Interviewer: What is the target, and where does the binder sit?

Designer: The target is a dihydroorotase from Bacteroidota, possibly a single domain of it. A helical minibinder of 76 residues sits against a lysine-rich surface made of strands, loops and a short helical stretch.

Interviewer: The target sequence is MVLTFALTICSFTLFATNNPDVKEGDVLKIGKPIVKEYKHIKFPKSNFIIKRGGIVSYQNIVGSLVLVTGVKEKKDGTKIVKISRNDGGRFFGSHTVVKVDIDNALKSGELIVH

The starting binder is SHDVLELIDDIDYLIREADDDEDDELIRMARELKRLVRRNPEGRRNPRVRRRFREIRRKAPQYPEEIFEYILLNFQ

Predicted complex (target, then binder):
Amino acid sequence: MVLTFALTICSFTLFATNNPDVKEGDVLKIGKPIVKEYKHIKFPKSNFIIKRGGIVSYQNIVGSLVLVTGVKEKKDGTKIVKISRNDGGRFFGSHTVVKVDIDNALKSGELIVH
Amino acid sequence: SHDVLELIDDIDYLIREADDDEDDELIRMARELKRLVRRNPEGRRNPRVRRRFREIRRKAPQYPEEIFEYILLNFQ
Repeated sequence: MVLTFALTICSFTLFATNNPDVKEGDVLKIGKPIVKEYKHIKFPKSNFIIKRGGIVSYQNIVGSLVLVTGVKEKKDGTKIVKISRNDGGRFFGSHTVVKVDIDNALKSGELIVH
Repeated sequence: SHDVLELIDDIDYLIREADDDEDDELIRMARELKRLVRRNPEGRRNPRVRRRFREIRRKAPQYPEEIFEYILLNFQ
């Protein structure tokens, strides 16, 4: 009973953290890129970062927390989410929001349910 | 030539951002700008290129302002 109830309740809570249906207000964690660069987290091009006075550095990106601030499903079924830094800062000191191909980012480990 | 290639790359980035938002009108305008840039080796110094980009800028407020602010600085 307690184990079965706990598994059911934990299934809702634990598997909700693994649910690919990400919603506005969720907090996620940035994982490692699948190659050398993030493919599914759409960080801005380096020249845009530099021109806005930012610093192109990925050293503190892995493990940082992000807040989902918007969700959109395109007509082709692709889900695009907007993320911001959970600490209220800017990515690279230059960009408040970036977009993510969320399903592929979760599958690849670029984003992790927190 | 560097100016033209850099500008095309920036316009392609804009098109990808607009495609994520499914903003068909902005996509269309950005593709028109890309064609205009390809025909004009003066790049961002060309008055028609600059005028067309200013038209896209007026539509830009629905996109991440950081991207469009950067692009606009390159047209000063």

How is a swap judged?

Designer: Structures and binding effects alike are computed, not measured, with each verdict reflecting how a prediction rates the interface. Every variant is made from the best design so far, the incumbent, and compared with it.

Interviewer: What happens with Glu22→Thr in the binder?

Designer: Glu22, in the loop after helix 1, lies against the target's Lys72, Lys74 and Lys75, forming a salt bridge to Lys72 and a hydrogen bond to the Lys75 backbone. The calculation strongly disfavors the swap. The variant cannot be placed reliably, so its contacts are unknown, but threonine plausibly lacks the charge and reach these lysines call for.

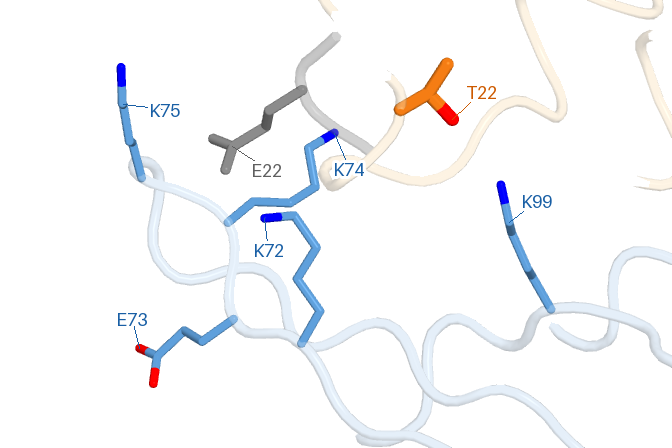
Glu22→Thr laid onto the earlier design's pose, with the old side chain gray, the new one orange, and target Lys72, Glu73, Lys74, Lys75 and Lys99 blue. Dashes in these pictures mark polar contacts in a single prediction; the description keeps to bonds found in a majority of the models.

Interviewer: And Glu17→Met?

Designer: Glu17, on helix 1, makes a salt bridge and a backbone hydrogen bond with target Lys99. The calculation has no real preference, so the incumbent stays. Methionine rests against Lys99, and binder Leu73 gains contact with target Lys51. The new packing may roughly repay the lost polar bonds.

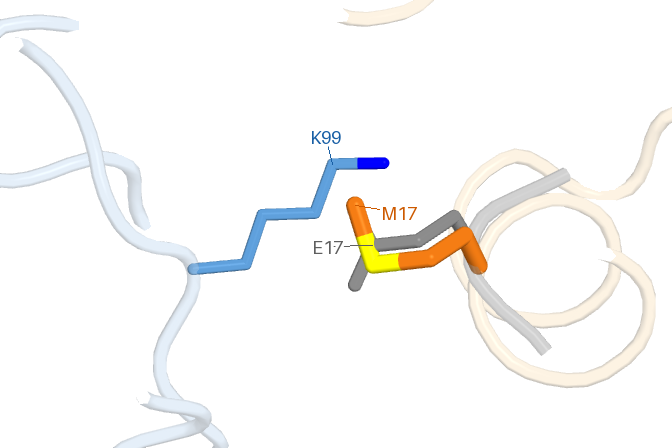
Glu17→Met beside target Lys99.

Interviewer: What about Glu17→Trp?

Designer: It replaces the same glutamate paired with Lys99. This variant is favored and becomes the incumbent. Tryptophan keeps the backbone hydrogen bond and spreads over target Val97, Val98 and Lys99, while binder Pro64 meets Val97 and binder Asp20 meets Lys99. Along the helix, Asp10 loses its bonds to target Lys45 and Asn47, and Tyr13 leaves Lys45. Covering a nonpolar patch with a broad ring probably outweighs those losses.

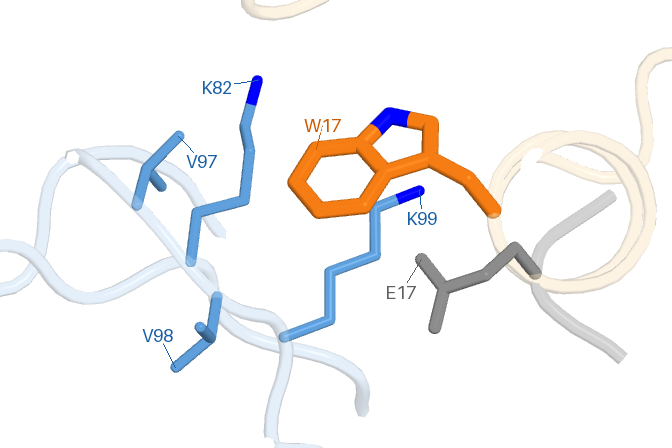
Glu17→Trp with target Lys82, Val97, Val98 and Lys99.

Interviewer: How does Asp10→Gly fare?

Designer: In the incumbent, Asp10 on helix 1 only leans on target Phe48. The calculation favors glycine, which is carried forward with Trp17. Gly10 has no lasting target contact, though binder Asn74 picks up a hydrogen bond to target Lys51. Removing an unpaired charge beside an aromatic ring may help, but the contacts don't settle the reason.

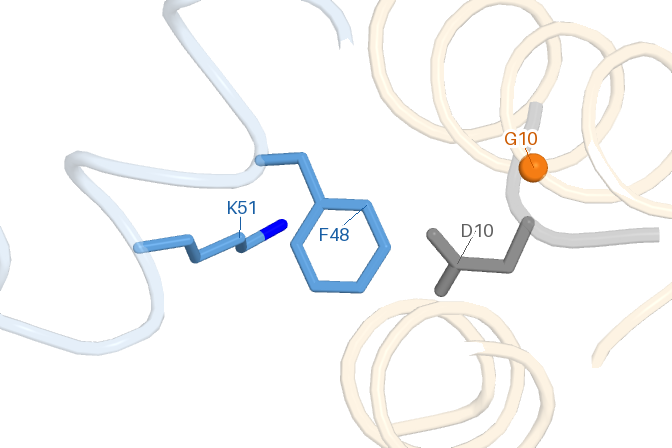
Asp10→Gly near target Phe48 and Lys51.

Interviewer: What does Ile27→Val do?

Designer: Ile27, in helix 2, has no stable contact with the target. The swap is neither favored nor disfavored, and isn't kept. Valine makes no contact either, although binder Asp19 loses its backbone hydrogen bond to target Lys74. The helix seems to tolerate a smaller nonpolar residue.

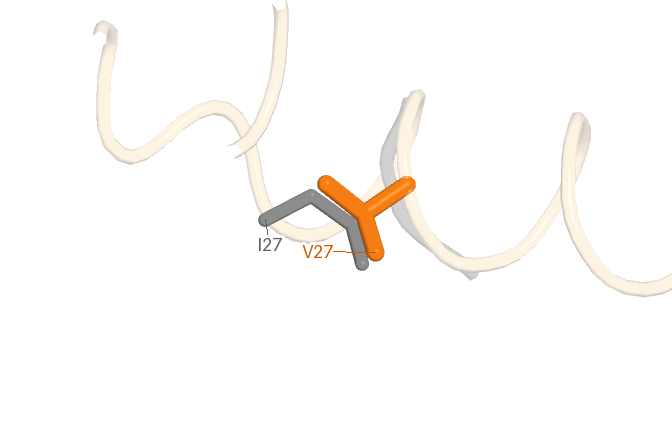
Ile27→Val, with no target residue close enough to draw.

Interviewer: And Ile8→Val?

Designer: Ile8 is on helix 1, outside the interface. The calculation rates the two about equally, and isoleucine stays. Valine also sits clear of the target, which probably explains why one carbon fewer matters so little.

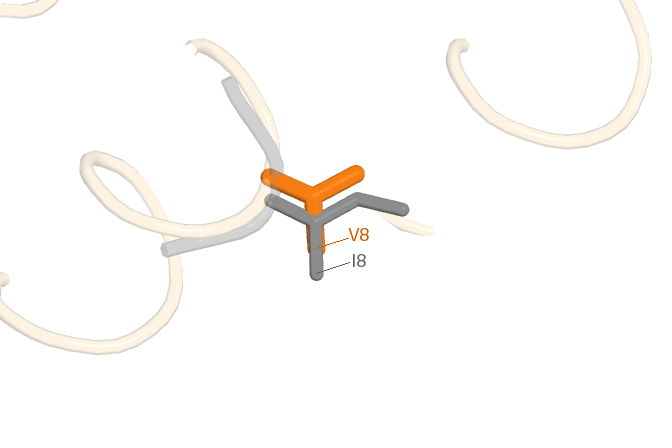
Ile8→Val, with no target residue within drawing range.

Interviewer: What about Leu5→Glu?

Designer: Leu5, early in helix 1, has no regular target partner. The variant comes out level with the incumbent and is set aside. Glutamate finds no partner either, suggesting that extra negative charge alone does little, even against so many lysines.

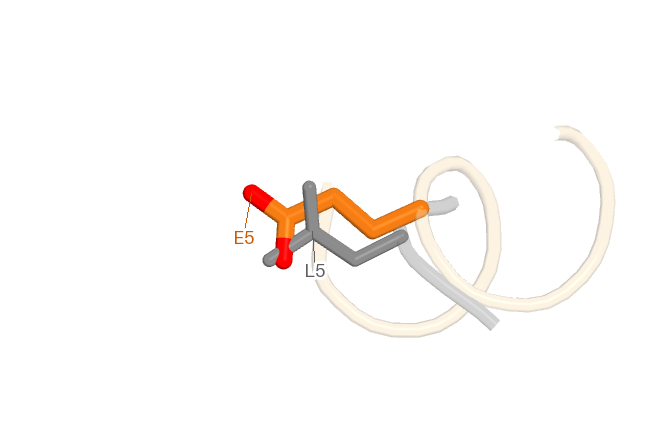
Leu5→Glu, with no target residue near enough to show.

Interviewer: And Gln62→Asn?

Designer: Gln62 lies in a binder loop and doesn't engage the target. The calculation is indifferent, so the incumbent holds. Asparagine offers the same amide on a shorter arm and likewise stays out of the interface.

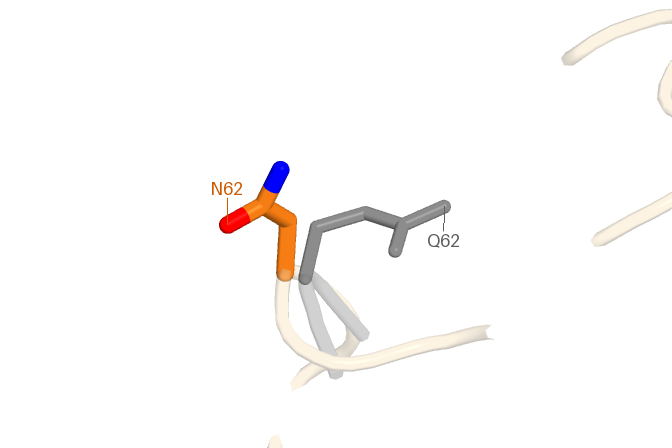
Gln62→Asn, with no target residue close enough to appear.

Interviewer: How about Asp9→Glu?

Designer: Asp9, on helix 1, rests against target Lys45 and forms a salt bridge with it. Neither version is clearly favored, and aspartate remains. The longer glutamate instead hydrogen-bonds to target Asn47 and touches Phe48, apparently an even trade.

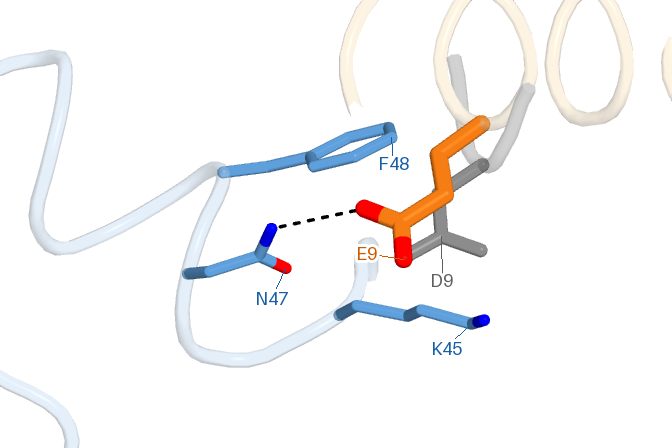
Asp9→Glu with target Lys45, Asn47 and Phe48.

Interviewer: What comes of Glu66→Ser?

Designer: Glu66, on helix 4, contacts target His95 and hydrogen-bonds to both the backbone and side chain of Thr96. The calculation sees little difference, so the swap isn't adopted. Serine preserves all those interactions, which suggests that hydrogen bonding matters more here than charge. Elsewhere, binder Tyr13 meets target His95, binder Trp17 meets target Lys82, and binder Glu69 pairs with target Arg90, while Asp19 loses its backbone bond to target Lys74.

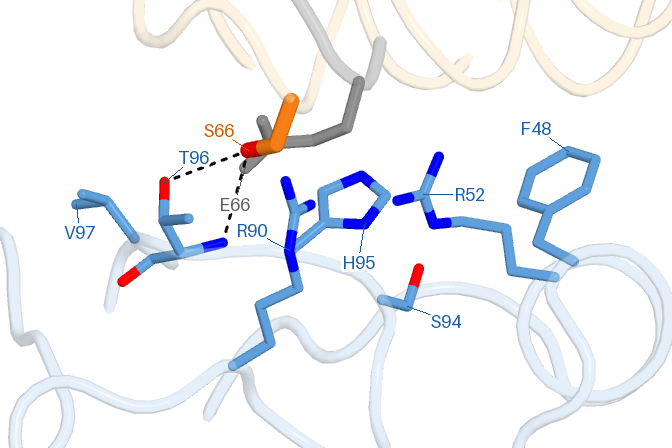
Glu66→Ser among target residues including Arg90, His95, Thr96 and Val97.

Interviewer: And Glu22→Trp?

Designer: This is the loop glutamate that bridges to target Lys72, lies along Lys74 and bonds to the Lys75 backbone. The variant is heavily disfavored and dropped. Tryptophan touches target Glu73 and Lys74 but makes neither of glutamate's polar bonds, and binder Asp19 loses its backbone bond too. With both a small and a large neutral residue faring badly, the carboxylate looks like the important feature.

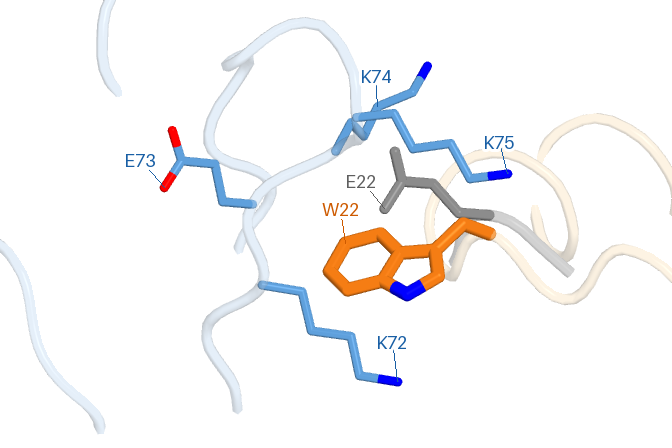
Glu22→Trp beside target Lys72, Glu73, Lys74 and Lys75.

Interviewer: What about Asp19→Gln?

Designer: Asp19, late in helix 1, holds target Lys74 through a salt bridge and a backbone hydrogen bond. The calculation calls it roughly a tie, leaving the incumbent in place. Glutamine only grazes Lys74, so those bonds appear dispensable, perhaps because binder Asp20 and Glu22 also engage that lysine.

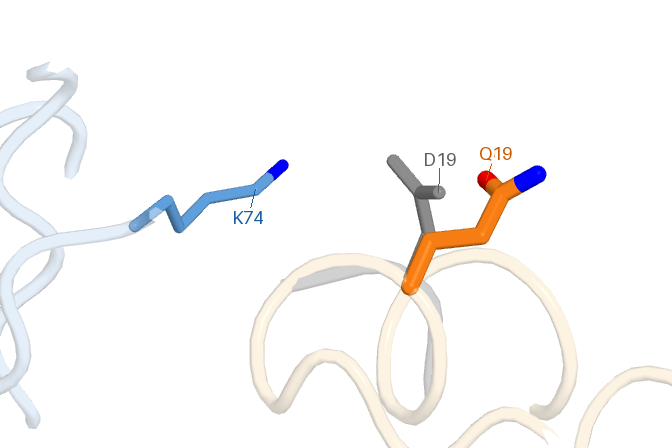
Asp19→Gln next to target Lys74.

Interviewer: How does Trp17→Met fare?

Designer: Trp17 covers target Val97, Val98 and Lys99, with a backbone hydrogen bond to Lys99. Methionine is disfavored by a wide margin, so tryptophan stays. The Lys99 contacts survive, but those with both valines go. Binder Pro64 also leaves Val97, and binder Asp20 loses its salt bridge to target Lys74 while gaining packing against Lys42. A thin, flexible chain probably cannot cover what the ring does, which fits methionine merely matching glutamate earlier.

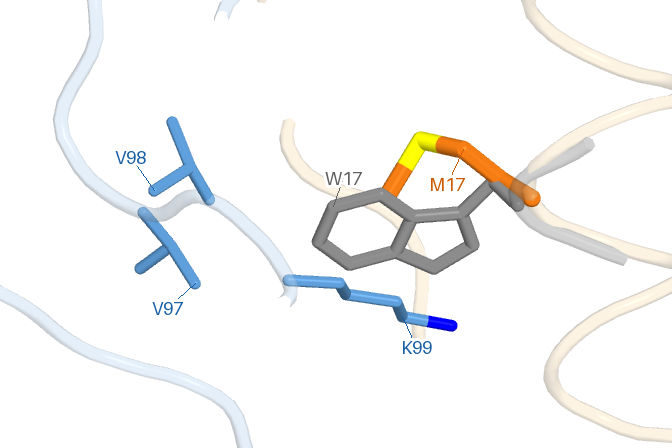
Trp17→Met with target Val97, Val98 and Lys99.

Interviewer: And Tyr70→Ile?

Designer: Tyr70, on helix 4, sits against target Phe48. The calculation leans neither way, and tyrosine is retained. Isoleucine still reaches Phe48 and also touches target Arg52, so nonpolar bulk seems sufficient without an aromatic ring.

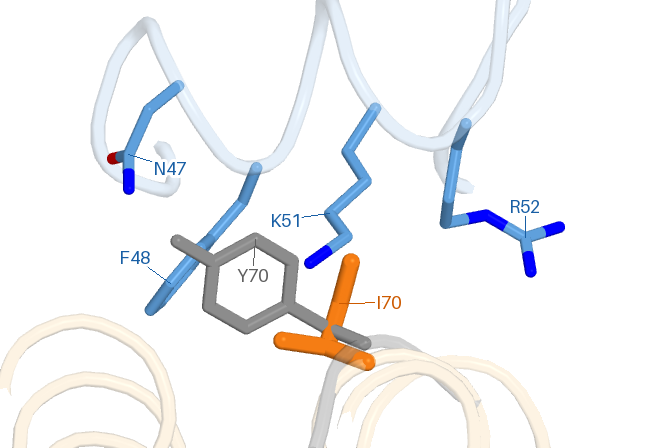
Tyr70→Ile near target Asn47, Phe48, Lys51 and Arg52.

Interviewer: What does Asp20→Asn do?

Designer: Asp20, on helix 1, forms salt bridges with target Lys42 and Lys74 and nestles against Ile80 and Lys99. The swap is strongly disfavored and isn't kept. Asparagine retains the packing but loses both bridges, and the hydrogen bonds from binder Asp19 to target Lys74 and binder Asn74 to target Lys51 also go. Since the two side chains are nearly the same shape, charge is the likely cause.

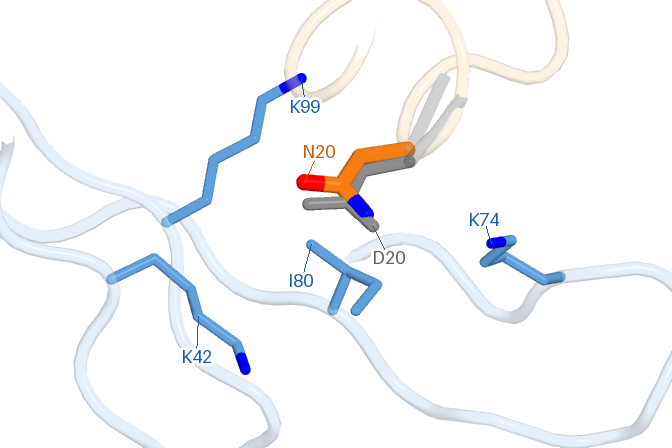
Asp20→Asn among target Lys42, Lys74, Ile80 and Lys99.

Interviewer: And Trp17→Gln?

Designer: Again the old residue is the tryptophan lying across target Val97, Val98 and Lys99. The calculation sharply disfavors glutamine, and the incumbent stands. Gln17 keeps only the backbone hydrogen bond to Lys99. As with Trp17→Met, binder Pro64 leaves Val97 and binder Asp20 loses its bridge to Lys74, hinting that the ring also steadies neighboring contacts.

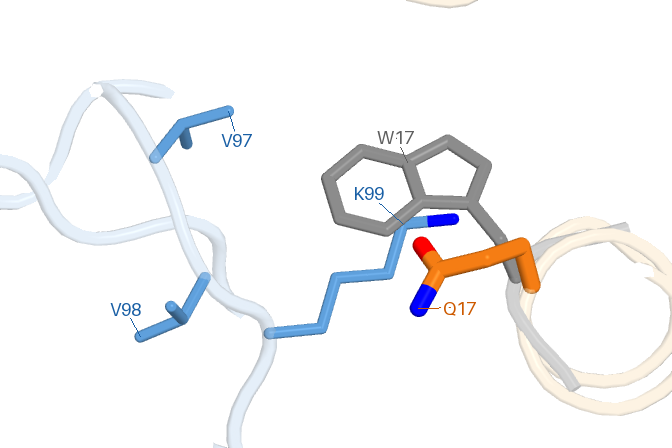
Trp17→Gln with target Val97, Val98 and Lys99.

Interviewer: Which design is best overall?

Designer: The one carrying Glu17→Trp and Asp10→Gly. The calculation greatly favors it over the start, and its interface is predicted with confidence. Its sequence is SHDVLELIDGIDYLIRWADDDEDDELIRMARELKRLVRRNPEGRRNPRVRRRFREIRRKAPQYPEEIFEYILLNFQ

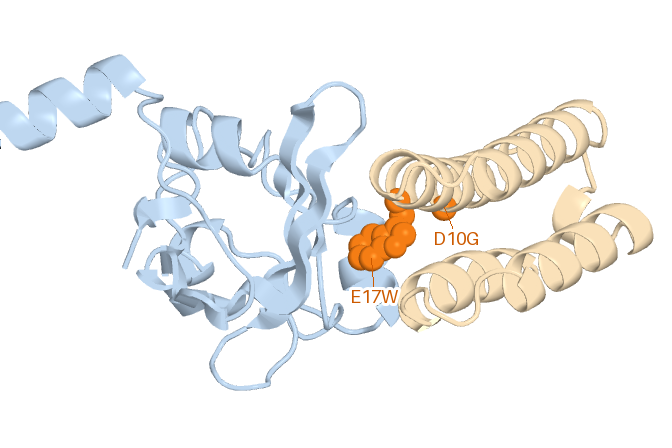
The whole final complex, with the target pale blue, the binder pale orange, and the swaps Asp10→Gly and Glu17→Trp marked by orange spheres.

Interviewer: So what does this target want from a binder?

Designer: The predictions favor a broad aromatic side chain beside well-placed acids, around the end of helix 1. That means tryptophan at binder position 17 over target Val97, Val98 and Lys99, aspartate at 20 between target Lys42 and Lys74, and glutamate at 22 reaching target Lys72 and the Lys75 backbone. With Trp17 present, they also prefer glycine to aspartate at position 10, near target Phe48.

Other binder positions look more forgiving: either acid at 9, aspartate or glutamine at 19, a hydrogen-bonding glutamate or serine at 66, and tyrosine or isoleucine at 70. The swaps away from the interface bring no predicted gain. What the predictions say to avoid is replacing the ring at 17 with a slimmer chain, or giving up the negative charge at 20 or 22.